# Reading a minibinder's interface with prephenate dehydrogenase

We start with a 94-residue minibinder, modelled against the helical surface of a prephenate dehydrogenase sequence from Endozoicomonas, possibly just one domain of the enzyme. Every structure and binding outcome here is a prediction, with no experimental measurement behind it.

Here is the target: MTTKTKAQALQEKLNESLKEIYTLALRADEQIEQYKNDDQGKFSAIFQKDSGFNVHADHFLPYLIEVSEDVQALDDVNEDELTAKLQPILNKIQLMSQVLQQFHAIA

And here is the starting design: PELTLDMAVRDIESASPRFNDDGTIELTVRLTEEGRRNPQFTVRDEDGREVVGVRIVLDDDGTLRLTAPMSDDELFIALVGLALALRAALRRRR

Modelled complex:
Amino acid sequence: MTTKTKAQALQEKLNESLKEIYTLALRADEQIEQYKNDDQGKFSAIFQKDSGFNVHADHFLPYLIEVSEDVQALDDVNEDELTAKLQPILNKIQLMSQVLQQFHAIA
Amino acid sequence: PELTLDMAVRDIESASPRFNDDGTIELTVRLTEEGRRNPQFTVRDEDGREVVGVRIVLDDDGTLRLTAPMSDDELFIALVGLALALRAALRRRR
Repeated sequence: MTTKTKAQALQEKLNESLKEIYTLALRADEQIEQYKNDDQGKFSAIFQKDSGFNVHADHFLPYLIEVSEDVQALDDVNEDELTAKLQPILNKIQLMSQVLQQFHAIA
Repeated sequence: PELTLDMAVRDIESASPRFNDDGTIELTVRLTEEGRRNPQFTVRDEDGREVVGVRIVLDDDGTLRLTAPMSDDELFIALVGLALALRAALRRRR
């Protein structure tokens, strides 16, 4: 009997999305490092502080780590709090997906 | 529990999950102009059958809404998974 909790089943689907986003984020961060090596300007955070992210970074990977930690924390969330914790995760994944799509479309 | 939306990716503009106060999960799929002109879709389970327990409504404004009770763990997980799968397909469209 392979019995997964609701949280574990959701984590599997969320982690599948994060794996795809991770590949895009690595490529984008490599490009950002190249831009920094040719630096003639300012580098600012990828997302504004009102985006829902707690991290403030000029690379994508720290944001992905935050989302991954949020997904892992679902193990500790009771049923009544699950949707409240899940909604920000889904929002963060979508925000990252949108910005990474735009980043790679310019390149 | 896996669901699929049998609809061309070019007909989909966005997919947005919501957790409603009435205890339902609602997946809102907005259609493109082309999708609204001739909407053709089927929602199927992993056996290829039409799904039971999901309310499916196509609004006049070109919004397809899929709703299920969050108390049904299998449908809840399936609709979250469908939202993620549709968003992934939209990501890969380019």

The binder lays its second helix along the target. At one end, its Asp73 forms a salt bridge with target Lys6. In the middle, its Phe76, Ile77, Val80 and Leu84 cover a largely hydrophobic stretch around target Leu10 and Leu14. At the far end, its Arg91 and Arg92 pair with target Glu20. Alongside, the binder's second strand contributes Phe19.

Each trial modifies the best design so far, which we'll call the reference.

## Trial 1

We put leucine in place of the binder's Phe19, which rests against target Thr83, Leu86, Gln87 and Leu90, and glycine in place of Asp73, the partner of target Lys6. With these changes, the binder is expected to bind far less tightly. No reliable binding arrangement emerges. Losing both a ring and a salt bridge may be too much, and glycine can also loosen a helix.

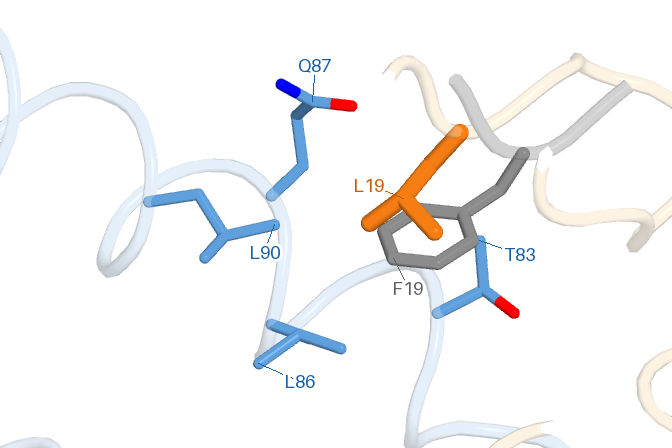
Leucine in place of binder Phe19, by target Thr83, Leu86, Gln87 and Leu90, with the old side chain gray, the new one orange and target residues blue. Dashes in these pictures mark polar contacts in a single prediction; the description keeps to bonds found in a majority of the models.

## Trial 2

Now glutamine goes in place of Phe19, and valine in place of Phe76, which touches target Lys6, Leu10, Thr83 and Leu86. This variant is predicted to bind much less strongly than the reference. Its placement is uncertain. The two rings share target Thr83 and Leu86, so removing both probably leaves that patch poorly covered.

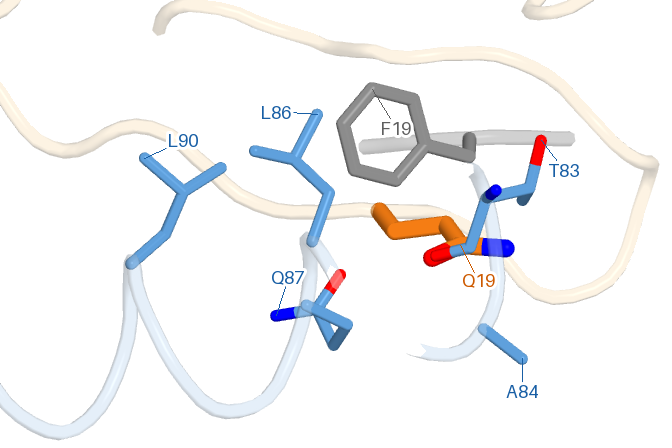
Glutamine in place of binder Phe19, with target Thr83, Ala84, Leu86, Gln87 and Leu90.

## Trial 3

Take tyrosine in place of Phe19, with serine in place of Ala88, a helix residue that just grazes target Glu20. In the prediction, this variant associates far less readily than the reference. We get no dependable view of the complex. Tyrosine's hydroxyl may be hard to accommodate among the target's leucines, but serine could also weaken the helix.

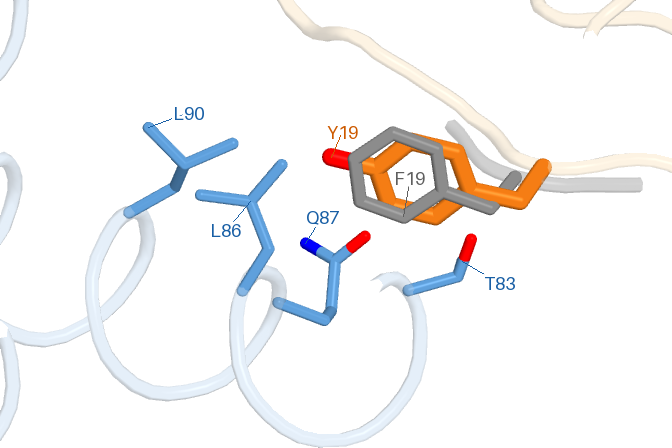
Tyrosine in place of binder Phe19, among target Thr83, Leu86, Gln87 and Leu90.

## Trial 4

Next is isoleucine in place of the binder's Leu90, which only brushes target Gln101. If this change were made, predicted binding would be essentially untouched. Isoleucine makes the same glancing contact, so this peripheral position seems to accept either isomer.

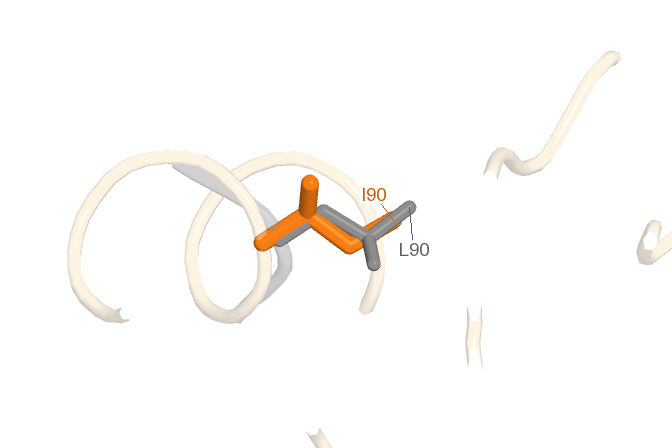
Isoleucine in place of binder Leu90, with no target residue close enough to draw.

## Trial 5

We put methionine in place of Ile77, which meets target Lys6, Ala9, Leu10 and Lys13, and glycine in place of Arg94, the last residue, on the fringe of target Gln101. By prediction, the variant should bind far less tightly than the reference.

Met77 misses target Lys6, and binder Leu84 leaves target Leu90, although binder Pro17 and Arg87 pick up contacts there. Isoleucine's compact branch may fit better, but we cannot separate that from losing the terminal charge.

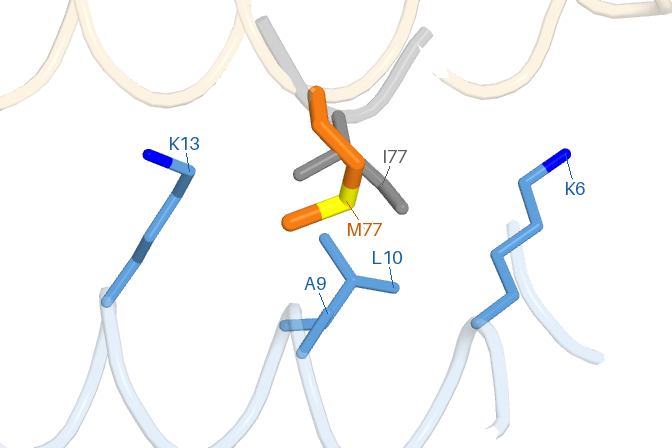
Methionine in place of binder Ile77, beside target Lys6, Ala9, Leu10 and Lys13.

## Trial 6

Consider alanine in place of Pro17, on the second strand and lightly touching target Gln87 and Leu90. The computed affinity sinks below the reference. Alanine grazes only target Gln87, while binder Leu84 shifts from target Leu90 to Ile93. Proline restricts the backbone, so it may help by holding the strand near Phe19 in shape.

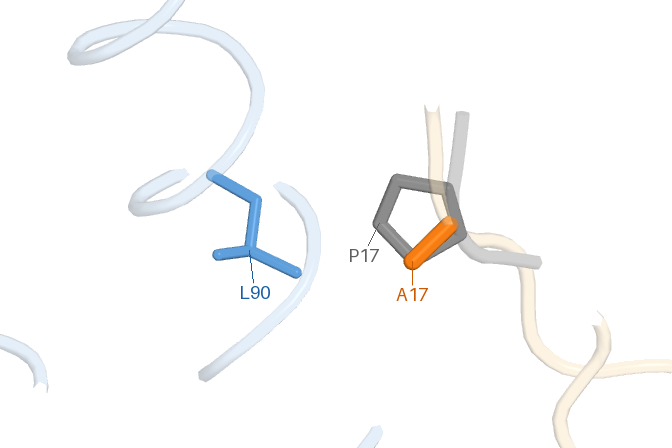
Alanine in place of binder Pro17, near target Leu90.

## Trial 7

Here we have methionine in place of Phe76, whose ring spans target Lys6, Leu10, Thr83 and Leu86. With this change, the binder is expected to bind less tightly. Met76 keeps the first two partners and loses the others. The backbone of binder Pro17 and Phe19 gains hydrogen bonds to target Gln87, but these apparently do not repay the lost coverage.

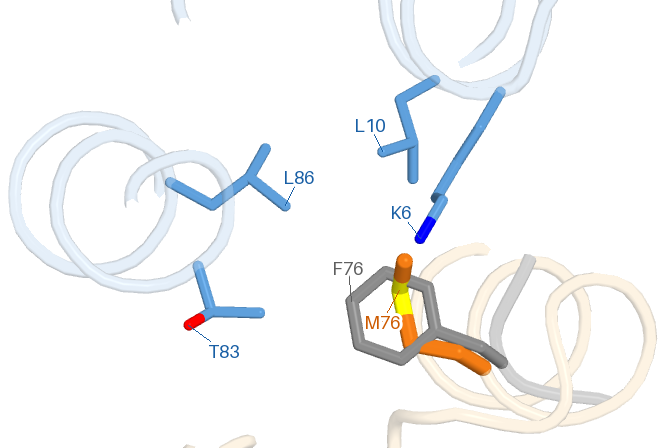
Methionine in place of binder Phe76, with target Lys6, Leu10, Thr83 and Leu86.

## Trial 8

We put leucine in place of Ala88, near target Glu20, and serine in place of Arg91, which pairs with that glutamate, touches target Ile21 and hydrogen-bonds to target Ser97. The variant is predicted to bind about as strongly as the reference, which we keep.

Ser91 only rests against target Ser97. However, Leu88 now leans on target Glu20, binder Leu84 reaches target Ile93, and binder Pro1 makes a backbone hydrogen bond to target Lys13. These gains may offset the lost salt bridge.

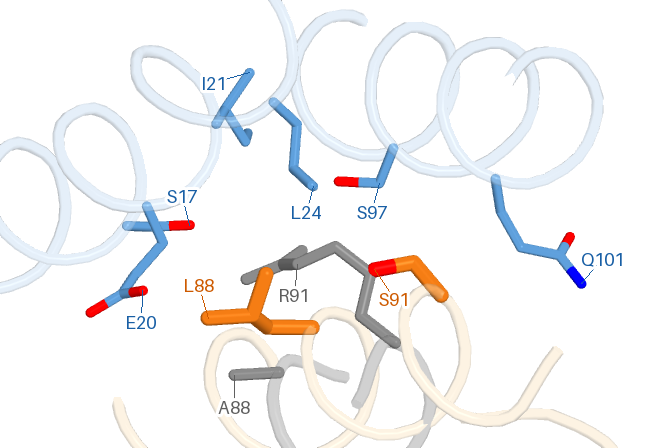
Serine in place of binder Arg91 and leucine in place of Ala88, with target residues including Glu20, Ile21 and Ser97.

## Trial 9

Valine goes in place of Thr63, on the sixth strand with no lasting target contact, and isoleucine in place of the binder's Leu90, at the edge of target Gln101. This variant is modelled to associate more readily, and it becomes the reference.

Neither new residue holds steadily to the target, so contacts do not explain the gain. Isoleucine alone was neutral, which points to Val63 or the combination. Valine suits strands and might stabilize the binder's fold.

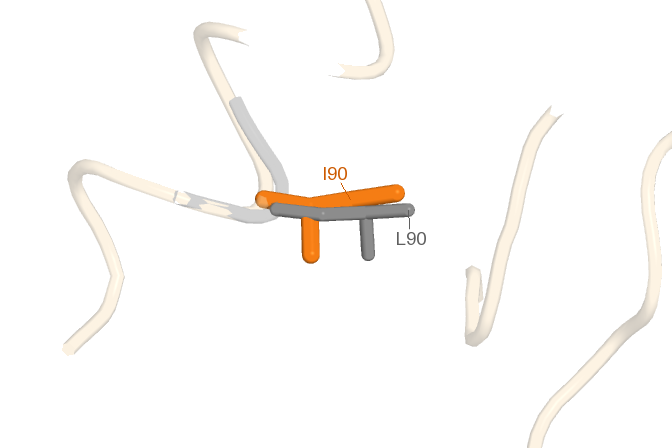
Isoleucine in place of binder Leu90, with no target residue near enough to show.

## Trial 10

Now we take serine in place of Phe19, the ring against target Leu86 and Leu90, and valine in place of Ile77, beside target Leu10. If these changes were made, predicted binding would be badly compromised. The binder finds no convincing position. Both side chains shrink, plausibly leaving too little nonpolar surface to seat it.

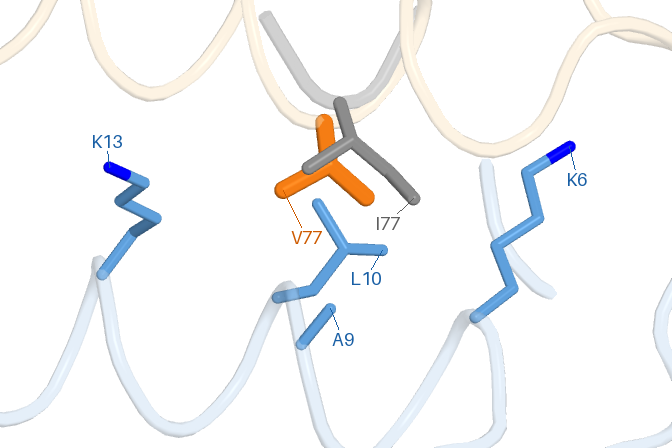
Valine in place of binder Ile77, with target Lys6, Ala9, Leu10 and Lys13.

## Trial 11

We put glutamine in place of the binder's Arg87, which lies against target Gln94 and hydrogen-bonds to it. The variant should, by prediction, bind more tightly, and we carry it forward.

The glutamine still touches target Gln94, but binder Ser16 now supplies the hydrogen bond. The backbone of binder Pro17 and Phe19 also bonds to target Gln87, while binder Leu84 loses target Leu90. A shorter, neutral side chain may give the strand room to settle.

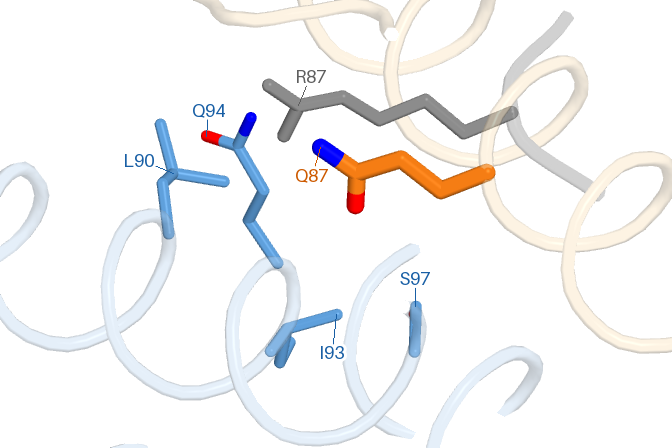
Glutamine in place of binder Arg87, facing target Leu90, Ile93, Gln94 and Ser97.

## Trial 12

Next comes proline in place of Ile90, late in the helix and skimming target Gln101. The computed affinity falls below the reference. Proline makes no lasting target contact, neighbouring Arg91 loses target Glu20 and Ile21, and binder Pro17 loses its bond to target Gln87. Despite new contacts elsewhere, proline probably distorts the helix end, since it lacks the backbone hydrogen a helix needs.

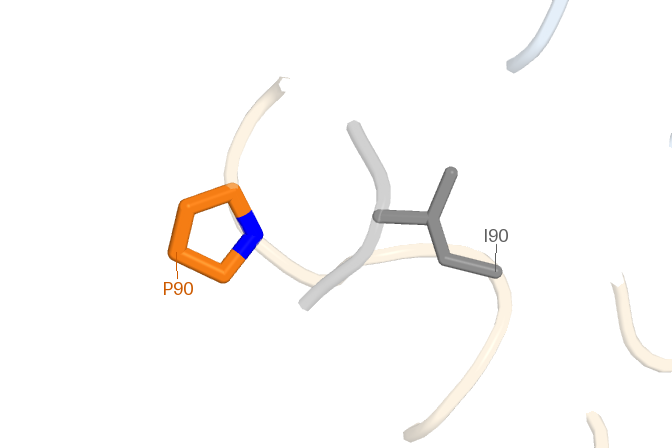
Proline in place of binder Ile90, with the old binder laid onto the new pose and no target residue close enough to draw.

## Trial 13

We put leucine in place of Arg18, which grazes target Gln87, and glutamine in place of Phe19, in its patch by target Leu86 and Leu90. With these changes, the binder is expected to bind far less tightly.

Leu18 remains marginal. Gln19 keeps the backbone bond to target Gln87 and hydrogen-bonds to the backbone of target Thr83, but abandons both leucines. That suggests a polar contact cannot replace the ring's hydrophobic surface, though Leu18 may contribute.

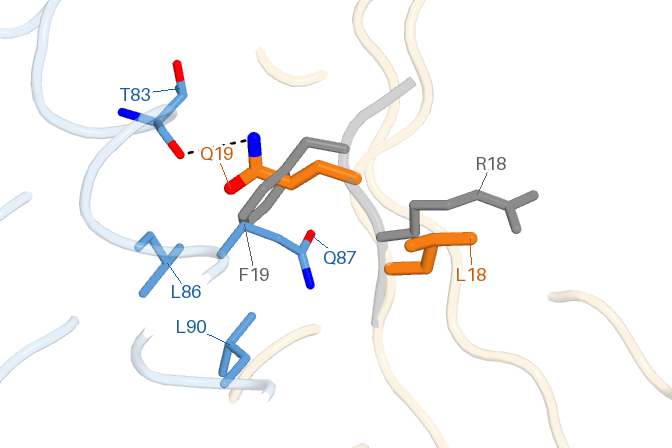
Glutamine in place of binder Phe19 and leucine in place of Arg18, with target Thr83, Leu86, Gln87 and Leu90.

## Trial 14

Take glutamate in place of Asp73, which pairs with target Lys6 near the like-charged target Glu79, and isoleucine in place of Arg93, whose backbone bonds to target Gln101. The variant is predicted to bind much less strongly than the reference.

Glu73 touches target Lys6 without a salt bridge, and Ile93 loses hold of the target. Backbone bonds from binder Met70 and Pro17 also disappear. Keeping the charge seems insufficient when its reach changes, though either substitution could be responsible.

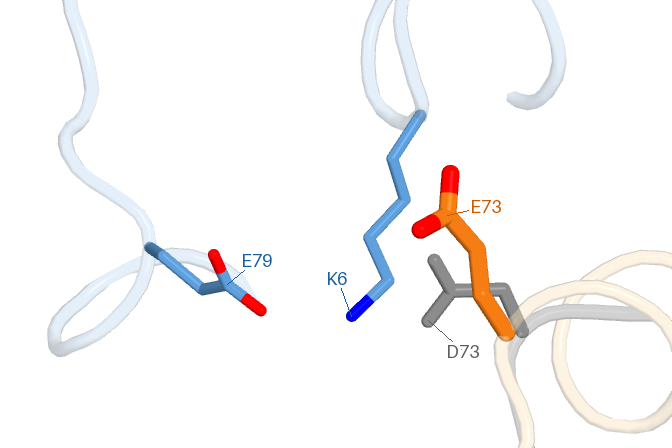
Glutamate in place of binder Asp73, near target Lys6 and Glu79.

## Trial 15

Now leucine goes in place of Val80, which touches target Leu10, and tyrosine in place of Ala88, beside target Glu20. In the prediction, this variant associates far less readily than the reference.

Leu80 trades target Leu10 for target Leu90, and Tyr88 meets target Glu20. The strand's hydrogen bonds to target Gln87 and Gln94 vanish. The added bulk may wedge the strand away.

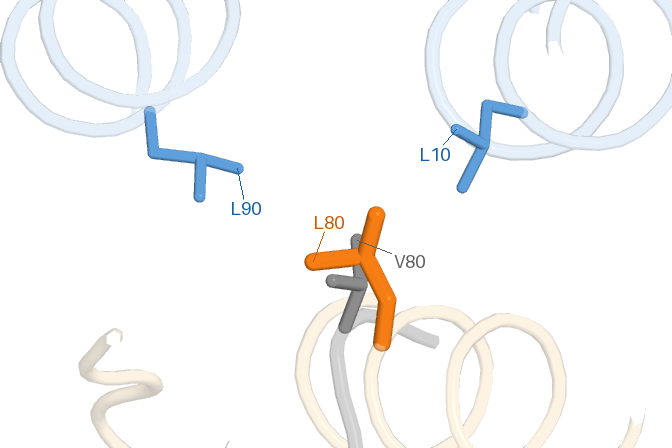
Leucine in place of binder Val80, with target Leu10 and Leu90.

## Trial 16

We put methionine in place of Phe76, over target Lys6, Leu10, Thr83 and Leu86, and methionine in place of the binder's Gln87, against target Gln94. If these changes were made, predicted binding would improve, so this becomes the reference.

Met76 again keeps only target Lys6 and Leu10, and binder Met70 loses its bond to that lysine. But Met87 adds target Ile93, and binder Ala15 gains a backbone bond to target Gln94. Since Met76 alone hurt an earlier design, the nonpolar reach of Met87 is the likelier source, although it is never tested alone.

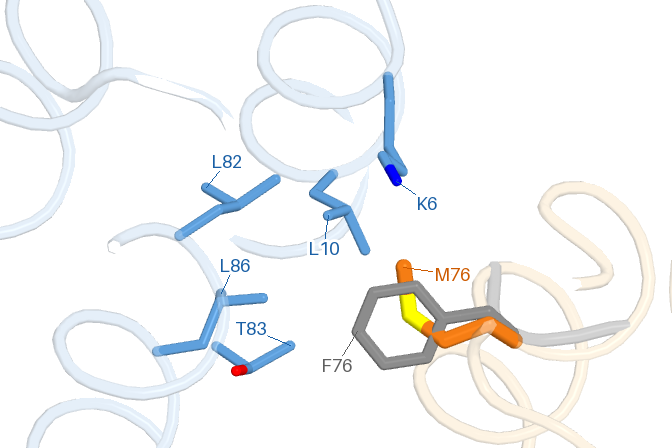
Methionine in place of binder Phe76, with target Lys6, Leu10, Leu82, Thr83 and Leu86.

## Trial 17

Consider phenylalanine in place of Leu84, which sits against target Lys13, Leu14 and Ile93. The variant is expected to bind far less tightly than the reference.

The ring keeps those partners and adds target Ser17 and Leu90. Yet binder Met87 loses target Ile93, and binder Ala15 and Pro17 lose their backbone bonds. An oversized residue can apparently gain contacts while displacing its neighbours.

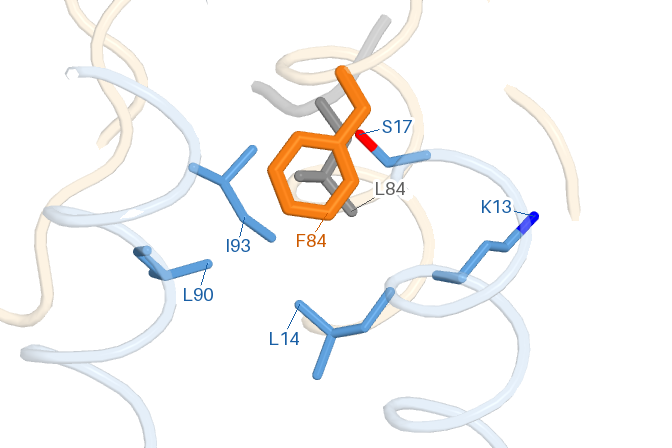
Phenylalanine in place of binder Leu84, among target Lys13, Leu14, Ser17, Leu90 and Ile93.

## Trial 18

We put glutamate in place of Arg91, which engages target Glu20, Ile21, Leu24 and Ser97, and glycine in place of Arg93, backbone-bonded to target Gln101. The computed affinity drops below the reference.

Glu91 keeps target Leu24 and Ser97 but loses the salt bridge and target Ile21, while Gly93 lets go. A negative charge near target Glu20 is probably unwelcome, and a floppier tail may add to the cost.

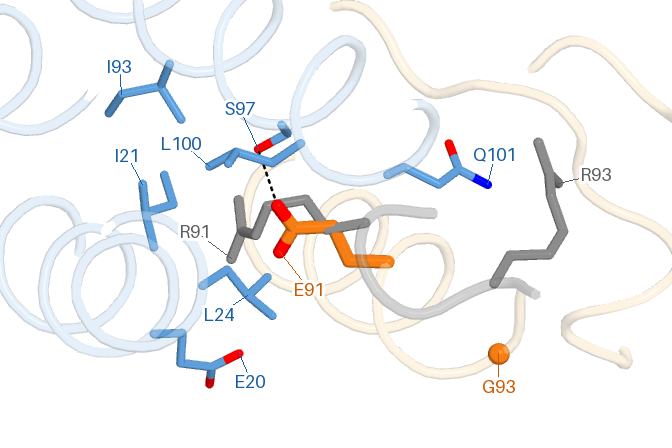
Glutamate in place of binder Arg91 and glycine in place of Arg93, with target residues including Glu20, Leu24, Ser97 and Gln101.

## What this target wants

The best design comes from trial 16 and carries Val63, Met76, Met87 and Ile90. It is predicted to bind far better than the start, with a confidently modelled interface.

Its sequence is: PELTLDMAVRDIESASPRFNDDGTIELTVRLTEEGRRNPQFTVRDEDGREVVGVRIVLDDDGVLRLTAPMSDDELMIALVGLALALMAAIRRRR

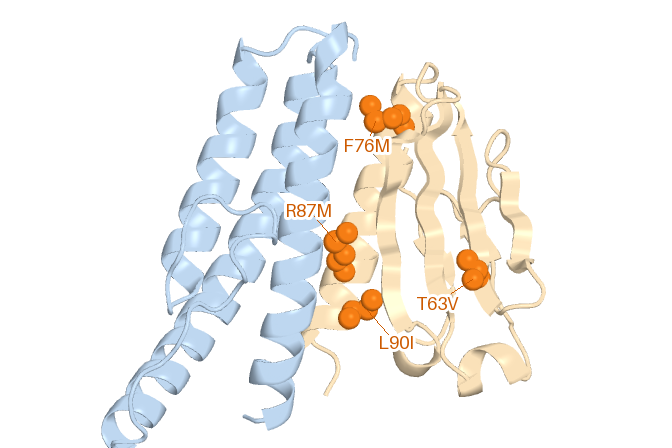
The whole final complex, with the target pale blue, the binder pale orange and side chains that differ from the start as orange spheres.

The predictions favor a closely fitted hydrophobic core. On the binder's strand, that means Phe19 against target Leu86 and Leu90, with Pro17 beside it. Every variant lacking Phe19 fares far worse, though each carries a second change. On the helix, they favor Ile77, Val80 and Leu84 over target Leu10 and Leu14. Position 76 takes phenylalanine, or methionine in the company of Met87. Position 87 does best with a neutral, flexible side chain that reaches target Ile93 and seems to leave the strand free to hydrogen-bond with target Gln87 and Gln94.

At the ends, the predictions favor Asp73 opposite target Lys6 and arginines near target Glu20, although Arg91 can give way to serine when Leu88 accompanies it. Away from the interface, they support keeping Val63 with Ile90. They argue against proline at binder position 90 and extra bulk at 84 and, less certainly, against bulk at 80 or a negative charge at 91.